# Binding the acidic face of a PRC-barrel protein

A single arginine stands among the many aspartates and glutamates of this binding site. The target is a PRC-barrel domain-containing protein from Phyllobacteriaceae, and its sequence may represent just one domain. The binder is a 91-residue miniprotein that meets it with its fourth and fifth helices. All structures and binding effects here come from computation, not experiment.

Target sequence: MKSMSLVLAAAALASLSNVASAQTSTWVEVDDKTMVAPFNVDADRLEDMDVHNAAGQKIGEIEDVIGTDRAAATALVVDFDDQAGFGDRDDIIVPIERFSLDGVKLVLKDDAATVAAYEVYKD

Starting binder: SFRRYIRLLPDAPLRRFLERLVRRPDADIRAELRGLSRRERARLRERLRRAIRLAKREYARRYEPEGDRAYREYRAFKRFVRRIRWWLKRQ

Co-folded model of the target and the binder:
Amino acid sequence: MKSMSLVLAAAALASLSNVASAQTSTWVEVDDKTMVAPFNVDADRLEDMDVHNAAGQKIGEIEDVIGTDRAAATALVVDFDDQAGFGDRDDIIVPIERFSLDGVKLVLKDDAATVAAYEVYKD
Amino acid sequence: SFRRYIRLLPDAPLRRFLERLVRRPDADIRAELRGLSRRERARLRERLRRAIRLAKREYARRYEPEGDRAYREYRAFKRFVRRIRWWLKRQ
């Protein structure tokens, strides 16, 4: 079981990379002054924030705010900390609805298994 | 070229560091990064993150009227710095 888990994890990472590479995703950076629903703060402020899990532990930081349009944010790019249990990964595109804003802290609802399926951010 | 975004950095040691690296092959850059301690890598990663944010703000404040060329140069600067940040994380 443990050796099969390691093989599956490697295959899953390769599959995610291939899917991300094959998709013609046209992600663009949201303008700094754009208000980001549902949080009612601008993109520039979000870009300064860390990401926490539901237990209040820091698990990473926001690298970028993106969407299909510079005026409308639909996802956040997260740089997960090495020790947070999300693996040694490139920056990950996480849909904006998976976060809540608790004061000045962004809280990610998803666990590492869910995040493993998300697209890798290519700049 | 994206060198304007290097030149605007107020962190003079970081500015000189990036000016040195911008023309060098990836292998030479990675070799130089290997000489840094774990604490130095973490500090440098954070300084580079701040440099990207400053560049985006300066693009929006000063260079946006120049059109797509200035935006593409900001993006090229960001890609260059993000590549260095990625190498620092892997070591």
């Amino acid at each position: 079981m443990k050796s099969m888990s390691l093989v599956l994890a490697a295959a899953a990472l390769a599959s995610l990379s291939n899917v991300a590479s094959a998709q013609t995703s046209t992600w663009v950076e949201v303008d700094d002054k754009t208000m980001v629903a549902p949080f009612n703060v601008d993109a520039d402020r979000l870009e300064d924030m860390d990401v926490h899990n539901a237990a209040g532990q820091k698990i990473g930081e926001i690298e970028d705010v993106i969407g299909t349009d510079r005026a409308a944010a639909t996802a956040l790019v997260v740089d997960f900390d090495d020790q947070a249990g999300f693996g040694d990964r490139d920056d990950i595109i996480v849909p904006i609805e998976r976060f809540s804003l608790d004061g000045v802290k962004l809280v990610l609802k998803d666990d590492a298994a869910t995040v493993a399926a998300y697209e890798v951010y290519k700049d | 070229s994206f060198r304007r975004y290097i030149r605007l950095l107020p962190d003079a040691p970081l500015r000189r560091f990036l000016e040195r690296l911008v023309r060098r092959p990836d292998a030479d850059i990675r070799a130089e990064l290997r000489g840094l301690s774990r604490r130095e890598r973490a500090r440098l990663r954070e300084r580079l993150r701040r440099a990207i944010r400053l560049a985006k703000r300066e693009y929006a404040r000063r260079y946006e009227p120049e059109g797509d060329r200035a935006y593409r140069e900001y993006r090229a600067f960001k890609r260059f710095v993000r590549r260095i940040r990625w190498w620092l994380k892997r070591q």

Every mutation is in the binder, and each mutant is made from, and compared with, the best design so far.

## Along the two contact helices

Would you rate lysine 56 to asparagine, together with arginine 79 to asparagine, as positive, negative or null for affinity? Strongly negative, by prediction. Lys56, on the fourth helix, forms salt bridges with the target's Asp32, Glu47 and Asp64 and hydrogen-bonds to its Val30 backbone. Arg79, on the fifth, rests against the target's last residue, Asp123. The mutant has no reliable bound arrangement, and this pair alone cannot tell us which mutation is responsible.

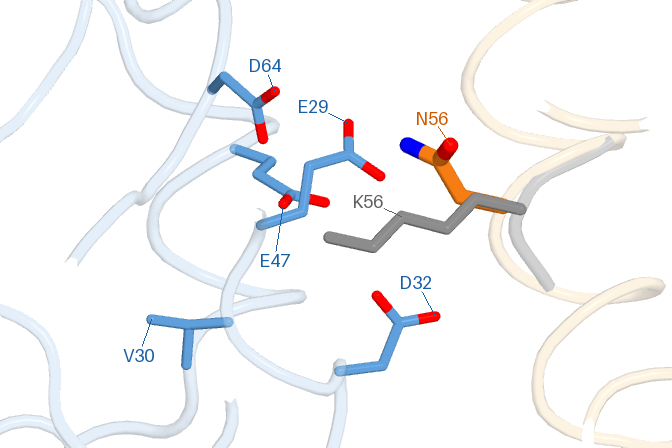
Lysine 56 to asparagine, laid onto the earlier pose, with the old side chain gray, the new one orange, and the target's Glu29, Val30, Asp32, Glu47 and Asp64 blue. These views use one predicted model apiece and draw its polar contacts as dashes; a bond that most other predictions lack is treated as absent in the text.

If you tried tryptophan 86 to lysine, what would you anticipate? Essentially no change in predicted binding. Trp86, on the fifth helix, lies against the target's Asp90 and hydrogen-bonds to it. Lysine only grazes Asp90 and Tyr121, so the large ring seems dispensable. The starting design stays.

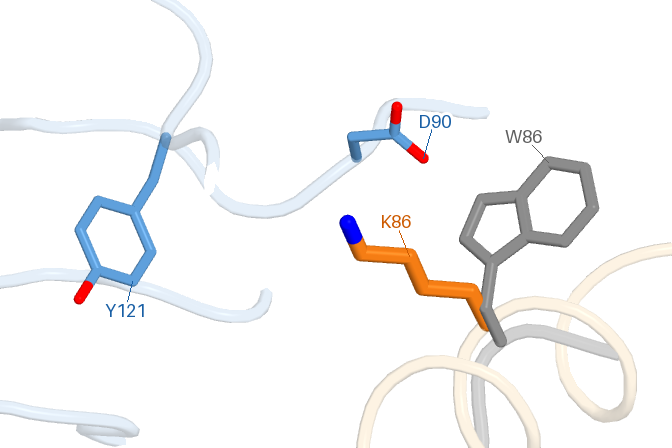
Tryptophan 86 to lysine, with the target's Asp90 and Tyr121.

Suppose someone claims that tyrosine 74 to alanine makes a better binder: do you agree? Disagree; it is predicted to bind worse. Tyr74, also on the fifth helix, covers Glu29 in a target loop and hydrogen-bonds to it. Alanine is too short to do either, and new contacts to Glu29 from the binder's Tyr71 and Arg82 apparently do not compensate.

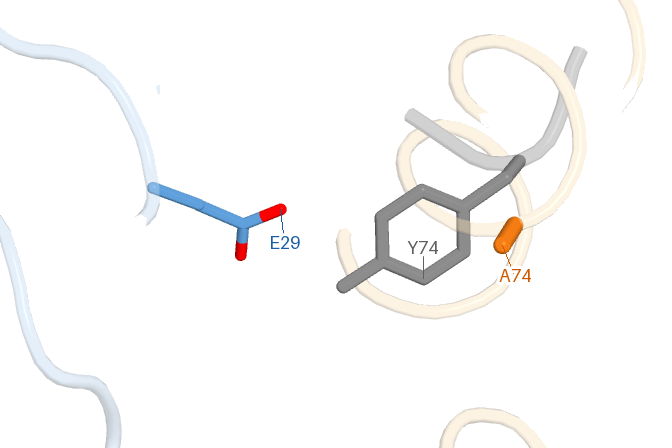
Tyrosine 74 to alanine, with the target's Glu29.

Is the arginine 79 to threonine mutant a stronger binder? No, it is expected to bind about as well, and is not kept. Arginine leans on the target's Asp123, while threonine hardly reaches it. That contact seems to matter little, which casts suspicion on position 56 in the earlier double mutant.

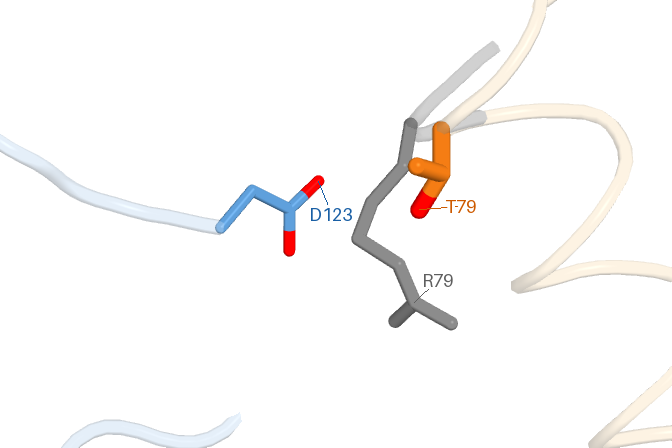
Arginine 79 to threonine, with the target's Asp123.

How would you rate lysine 56 to glutamate for affinity? Strongly negative, most likely. The mutation puts a negative charge where lysine bridges the target's Asp32, Glu47 and Asp64, and no dependable bound pose emerges. Repulsion in place of attraction is the probable cause. Both mutants lacking Lys56 fare badly, suggesting that it anchors the interface.

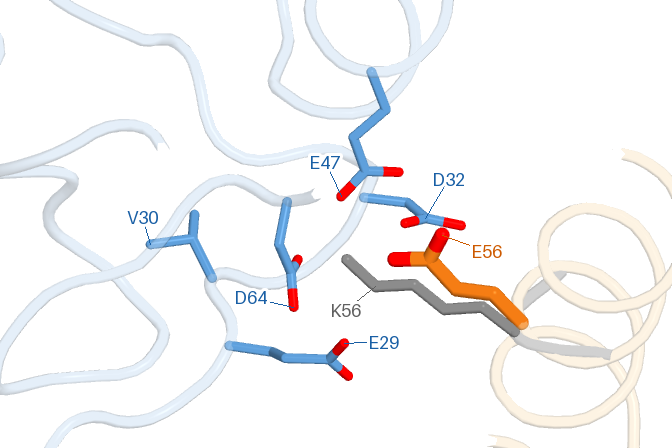
Lysine 56 to glutamate, laid onto the earlier pose, with the target's Glu29, Val30, Asp32, Glu47 and Asp64.

What would you anticipate from arginine 49 to methionine? A decline in predicted binding. In the starting design, this fourth-helix arginine forms a salt bridge with Glu61 on a target strand and hydrogen-bonds to the backbone of Glu47 and Ile62. Methionine merely rests against the target's Glu63. It offers length without charge or hydrogen-bond donors, which this pose appears to need.

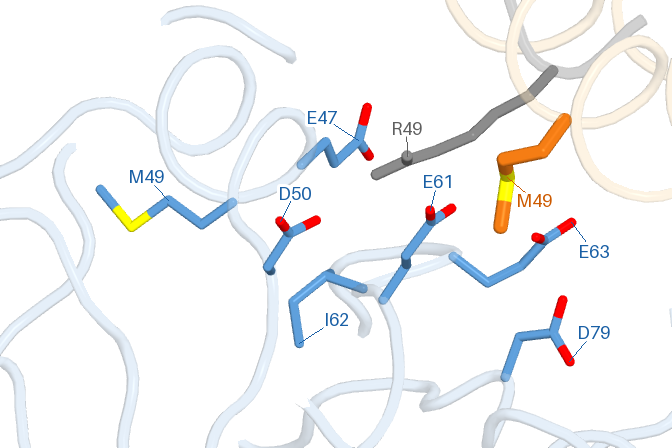
Arginine 49 to methionine, with target residues including Glu47, Glu61, Ile62 and Glu63.

Would you agree that alanine 60 to glutamine, combined with tryptophan 86 to lysine, makes a better binder? Agree; it is predicted to bind better. Ala60, on the fourth helix, has no lasting contact, whereas glutamine reaches a target loop and hydrogen-bonds to Asp31 and the Asp32 backbone. At position 86, the tryptophan's contact with the target's Asp90 gives way to a lysine salt bridge with Asp91.

Since Lys86 alone made little difference, Gln60 probably supplies the gain, although the two may cooperate. Both mutations are carried forward.

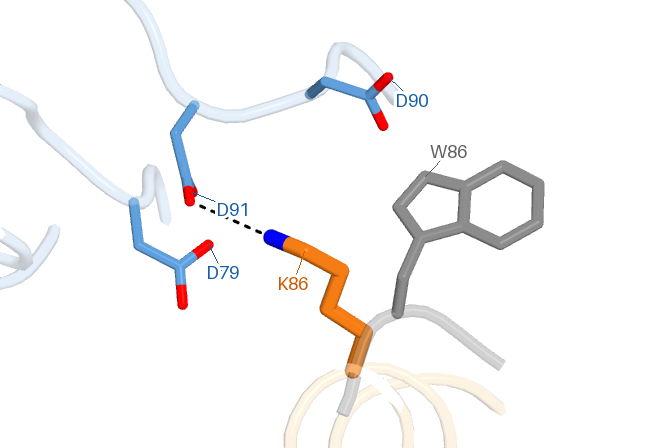
Tryptophan 86 to lysine, with the target's Asp79, Asp90 and Asp91.

## The fourth helix and its neighbors on the target

Is the arginine 53 to alanine mutant a stronger binder? No, it is predicted to be far weaker. Arg53 forms salt bridges with Asp44, Glu47 and Asp48, clustered on a target helix, and alanine keeps none of them. The binder's Arg49 picks up Asp48 but loses other contacts. The cluster seems to need a positive partner at position 53.

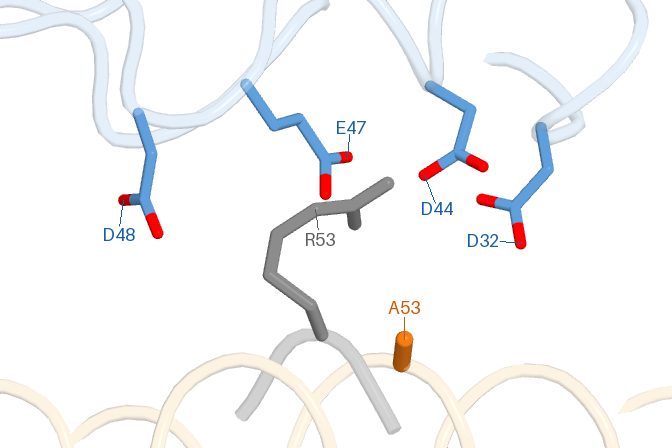
Arginine 53 to alanine, with the target's Asp32, Asp44, Glu47 and Asp48.

Would you rate tyrosine 63 to arginine as positive, negative or null? Positive for predicted affinity. Tyr63 makes no consistent contact, while arginine forms a salt bridge with the target's Asp31 and lies against Arg70, the site's lone arginine. The binder's Lys56 and Gln60 also settle against Asp31. A closer hold on this loop plausibly outweighs the repulsion between the arginines, and Arg63 joins the best design so far.

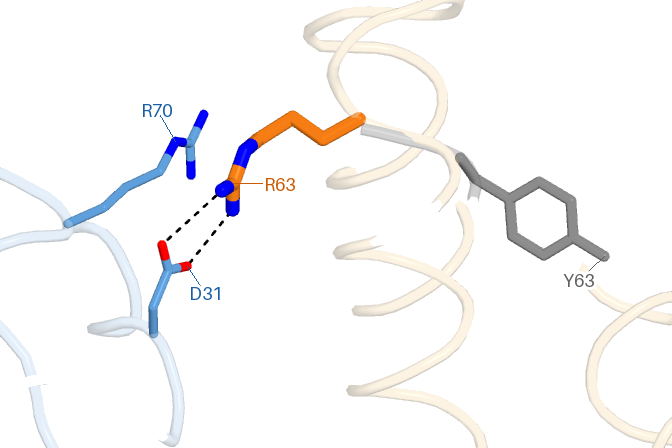
Tyrosine 63 to arginine, with the old binder laid onto the new pose beside the target's Asp31 and Arg70.

If you tried arginine 53 to lysine, what outcome would you expect? An improvement in modelled binding. In the current design, Arg53 bridges to the target's Asp44 and Asp48 and hydrogen-bonds to the Asp44 backbone. Lysine does all this and also engages Glu47. Unlike alanine it preserves the charge, and its compact tip may fit the cluster better than arginine's broad one. Lys53 is kept.

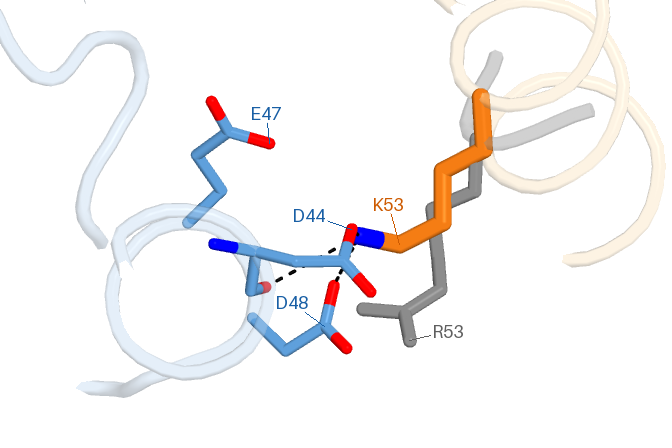
Arginine 53 to lysine, with the target's Asp44, Glu47 and Asp48.

## The fifth helix and the loops it faces

Someone claims that lysine 86 to alanine improves the binder: do you agree? Disagree; predicted binding is worse. Lys86 now forms salt bridges with both Asp90 and Asp91 of the target. Alanine reaches neither, and the binder shifts, separating its Lys53 from the target's Glu47. Tryptophan and lysine were comparable earlier, so the need may be for a side chain long enough to reach this patch.

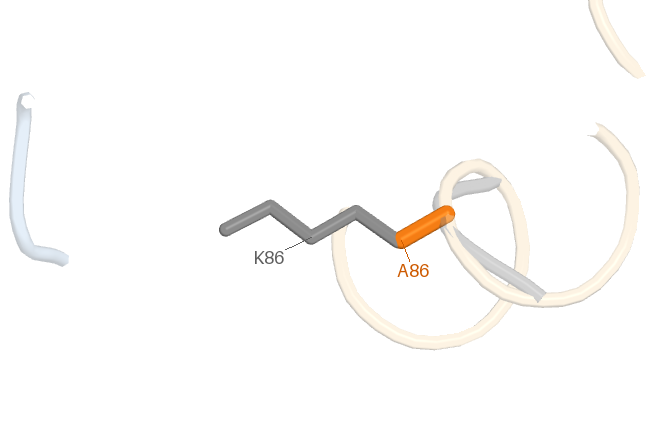
Lysine 86 to alanine, with the old binder laid onto the new pose.

Is the tyrosine 74 to phenylalanine mutant a stronger binder? No, its computed binding is about the same, and tyrosine stays. Removing the hydroxyl ends the hydrogen bond to the target's Glu29, but the ring still lies against that residue. Taken with the alanine mutant, this suggests that the ring matters more than the hydrogen bond.

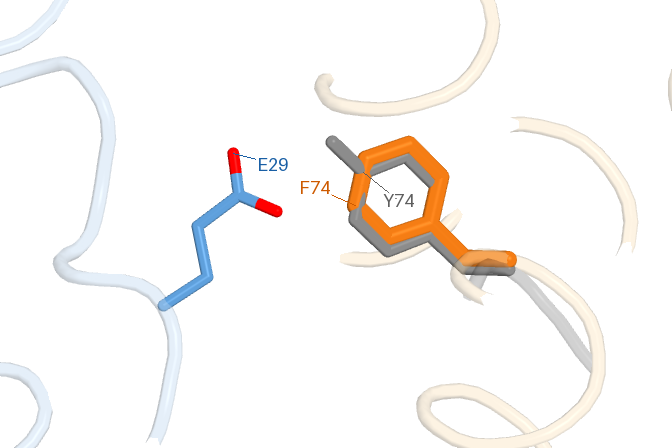
Tyrosine 74 to phenylalanine, with the target's Glu29.

How would you rate tyrosine 74 to arginine for affinity? Strongly negative, most likely. Arginine does form a salt bridge with the target's Glu29, but the ring's packing is gone and the binder moves. Its Lys56 no longer rests on Glu29, and its Lys53 loses Glu47. An aromatic ring here appears to seat the binder in a way that a complementary charge cannot.

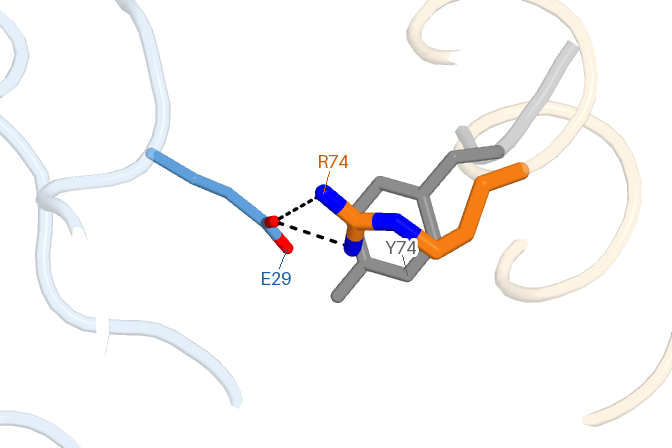
Tyrosine 74 to arginine, with the target's Glu29.

What would you anticipate from arginine 75 to leucine? A decline in expected binding. Arg75 links the target's Glu29, Asp64 and Asp123 through salt bridges, while leucine only presses against Asp123. The binder's Lys56 and Tyr71 also lose their packing on Glu29. A hydrocarbon side chain is probably a poor partner for these converging carboxylates.

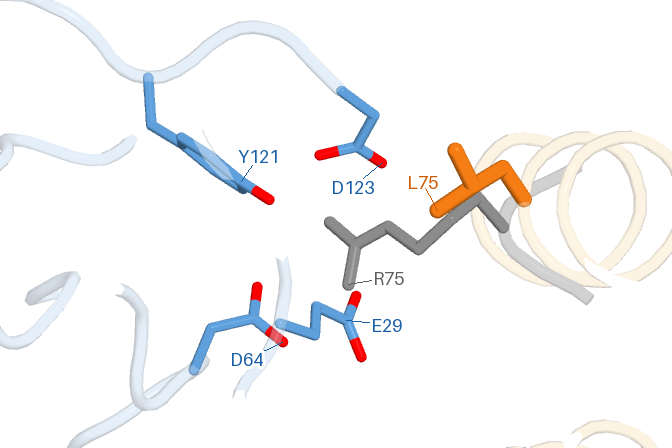
Arginine 75 to leucine, with the target's Glu29, Asp64, Tyr121 and Asp123.

## Across the face of the fourth helix

Would you accept the claim that glutamine 60 to alanine, together with arginine 63 to glutamate, gives a better binder? No, it is predicted to bind far worse. Gln60 hydrogen-bonds to the target's Asp32 and touches Asp31, while Arg63 bridges to Asp31. Neither replacement holds a contact, and glutamate finds no pairing with the target's Arg70. Releasing this loop probably explains the loss, though the blame cannot be divided between the mutations.

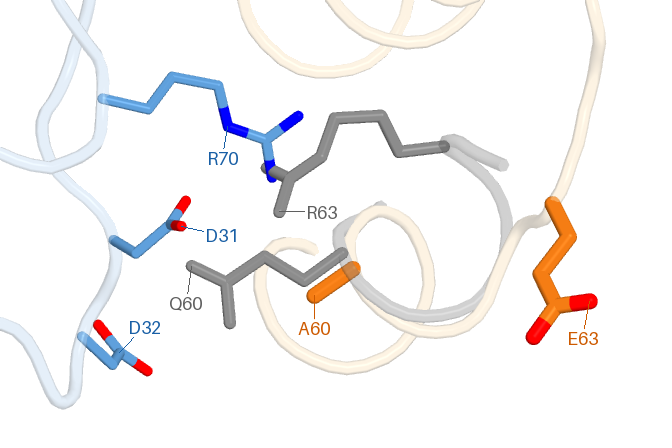
Glutamine 60 to alanine and arginine 63 to glutamate, with the target's Asp31, Asp32 and Arg70.

Is the glutamine 60 to lysine mutant a stronger binder? No, it is modelled as much weaker. Lysine gains a salt bridge with the target's Asp32, but gives up glutamine's hydrogen bond to that residue's backbone and its packing against Asp31. The binder's Lys56 also loses its packing against Glu29 and Asp31. A neutral amide, able both to donate and to accept hydrogen bonds, seems to suit this spot better than another charge.

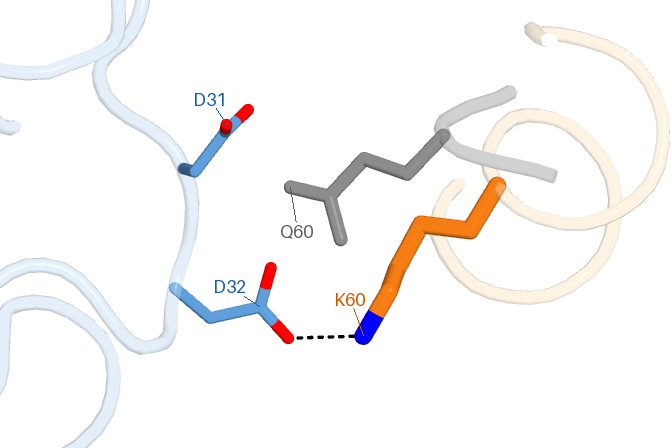
Glutamine 60 to lysine, with the target's Asp31 and Asp32.

Would you rate arginine 49 to valine as positive, negative or null for affinity? Null, most likely, so arginine stays. By now Arg49 contacts only the target's Asp48. Valine keeps the packing and loses the salt bridge, while the binder's Arg85 gains bridges to Asp48 and Glu61. Methionine was tried when Arg49 had a broader role, so the contrast may reflect the changed surroundings more than the two side chains.

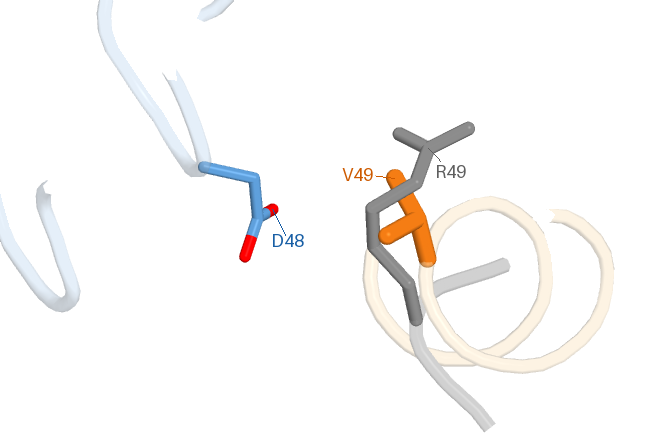
Arginine 49 to valine, with the target's Asp48.

## What this target wants from a binder

The best design overall carries arginine 53 to lysine, alanine 60 to glutamine, tyrosine 63 to arginine and tryptophan 86 to lysine. It is predicted to bind far better than the starting design, with a confidently modelled interface.

Final binder: SFRRYIRLLPDAPLRRFLERLVRRPDADIRAELRGLSRRERARLRERLRRAIKLAKREYQRRREPEGDRAYREYRAFKRFVRRIRKWLKRQ

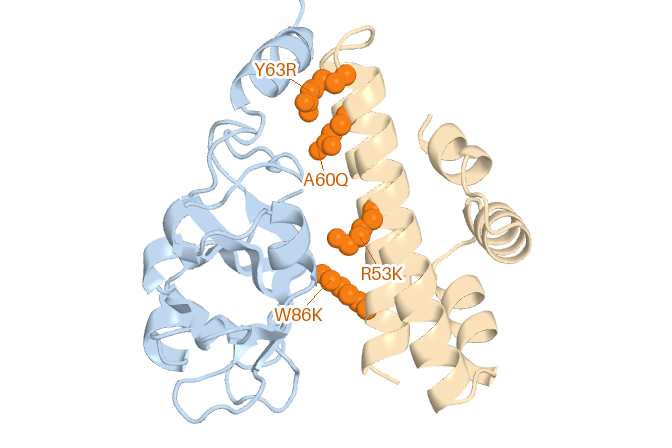
The final complex, with the target pale blue, the binder pale orange, and side chains that differ from the start as orange spheres.

The predictions favor positive side chains where the target's acids cluster. On the fourth helix, that means Lys53 facing Asp44, Glu47 and Asp48, and Lys56 between Glu47 and the loop from Glu29 to Asp32. On the fifth, it means Arg75 among Glu29, Asp64 and Asp123, with a long residue such as Lys86 reaching Asp90 and Asp91. The binder's Lys78, Arg82 and Lys89 also form salt bridges, but their importance is untested.

Along the target's Glu29 to Asp32 loop, the predictions favor a mix: an aromatic ring at binder position 74, a glutamine at 60 and an arginine at 63. Position 79 tolerates threonine in the starting design, and position 49 tolerates valine in the final one.

They argue against an acid at binder position 56, alanine at 53, 74 or 86, and leucine at 75. They also discourage adding positive charge indiscriminately: at 60 and 74, a new salt bridge comes with much weaker predicted binding.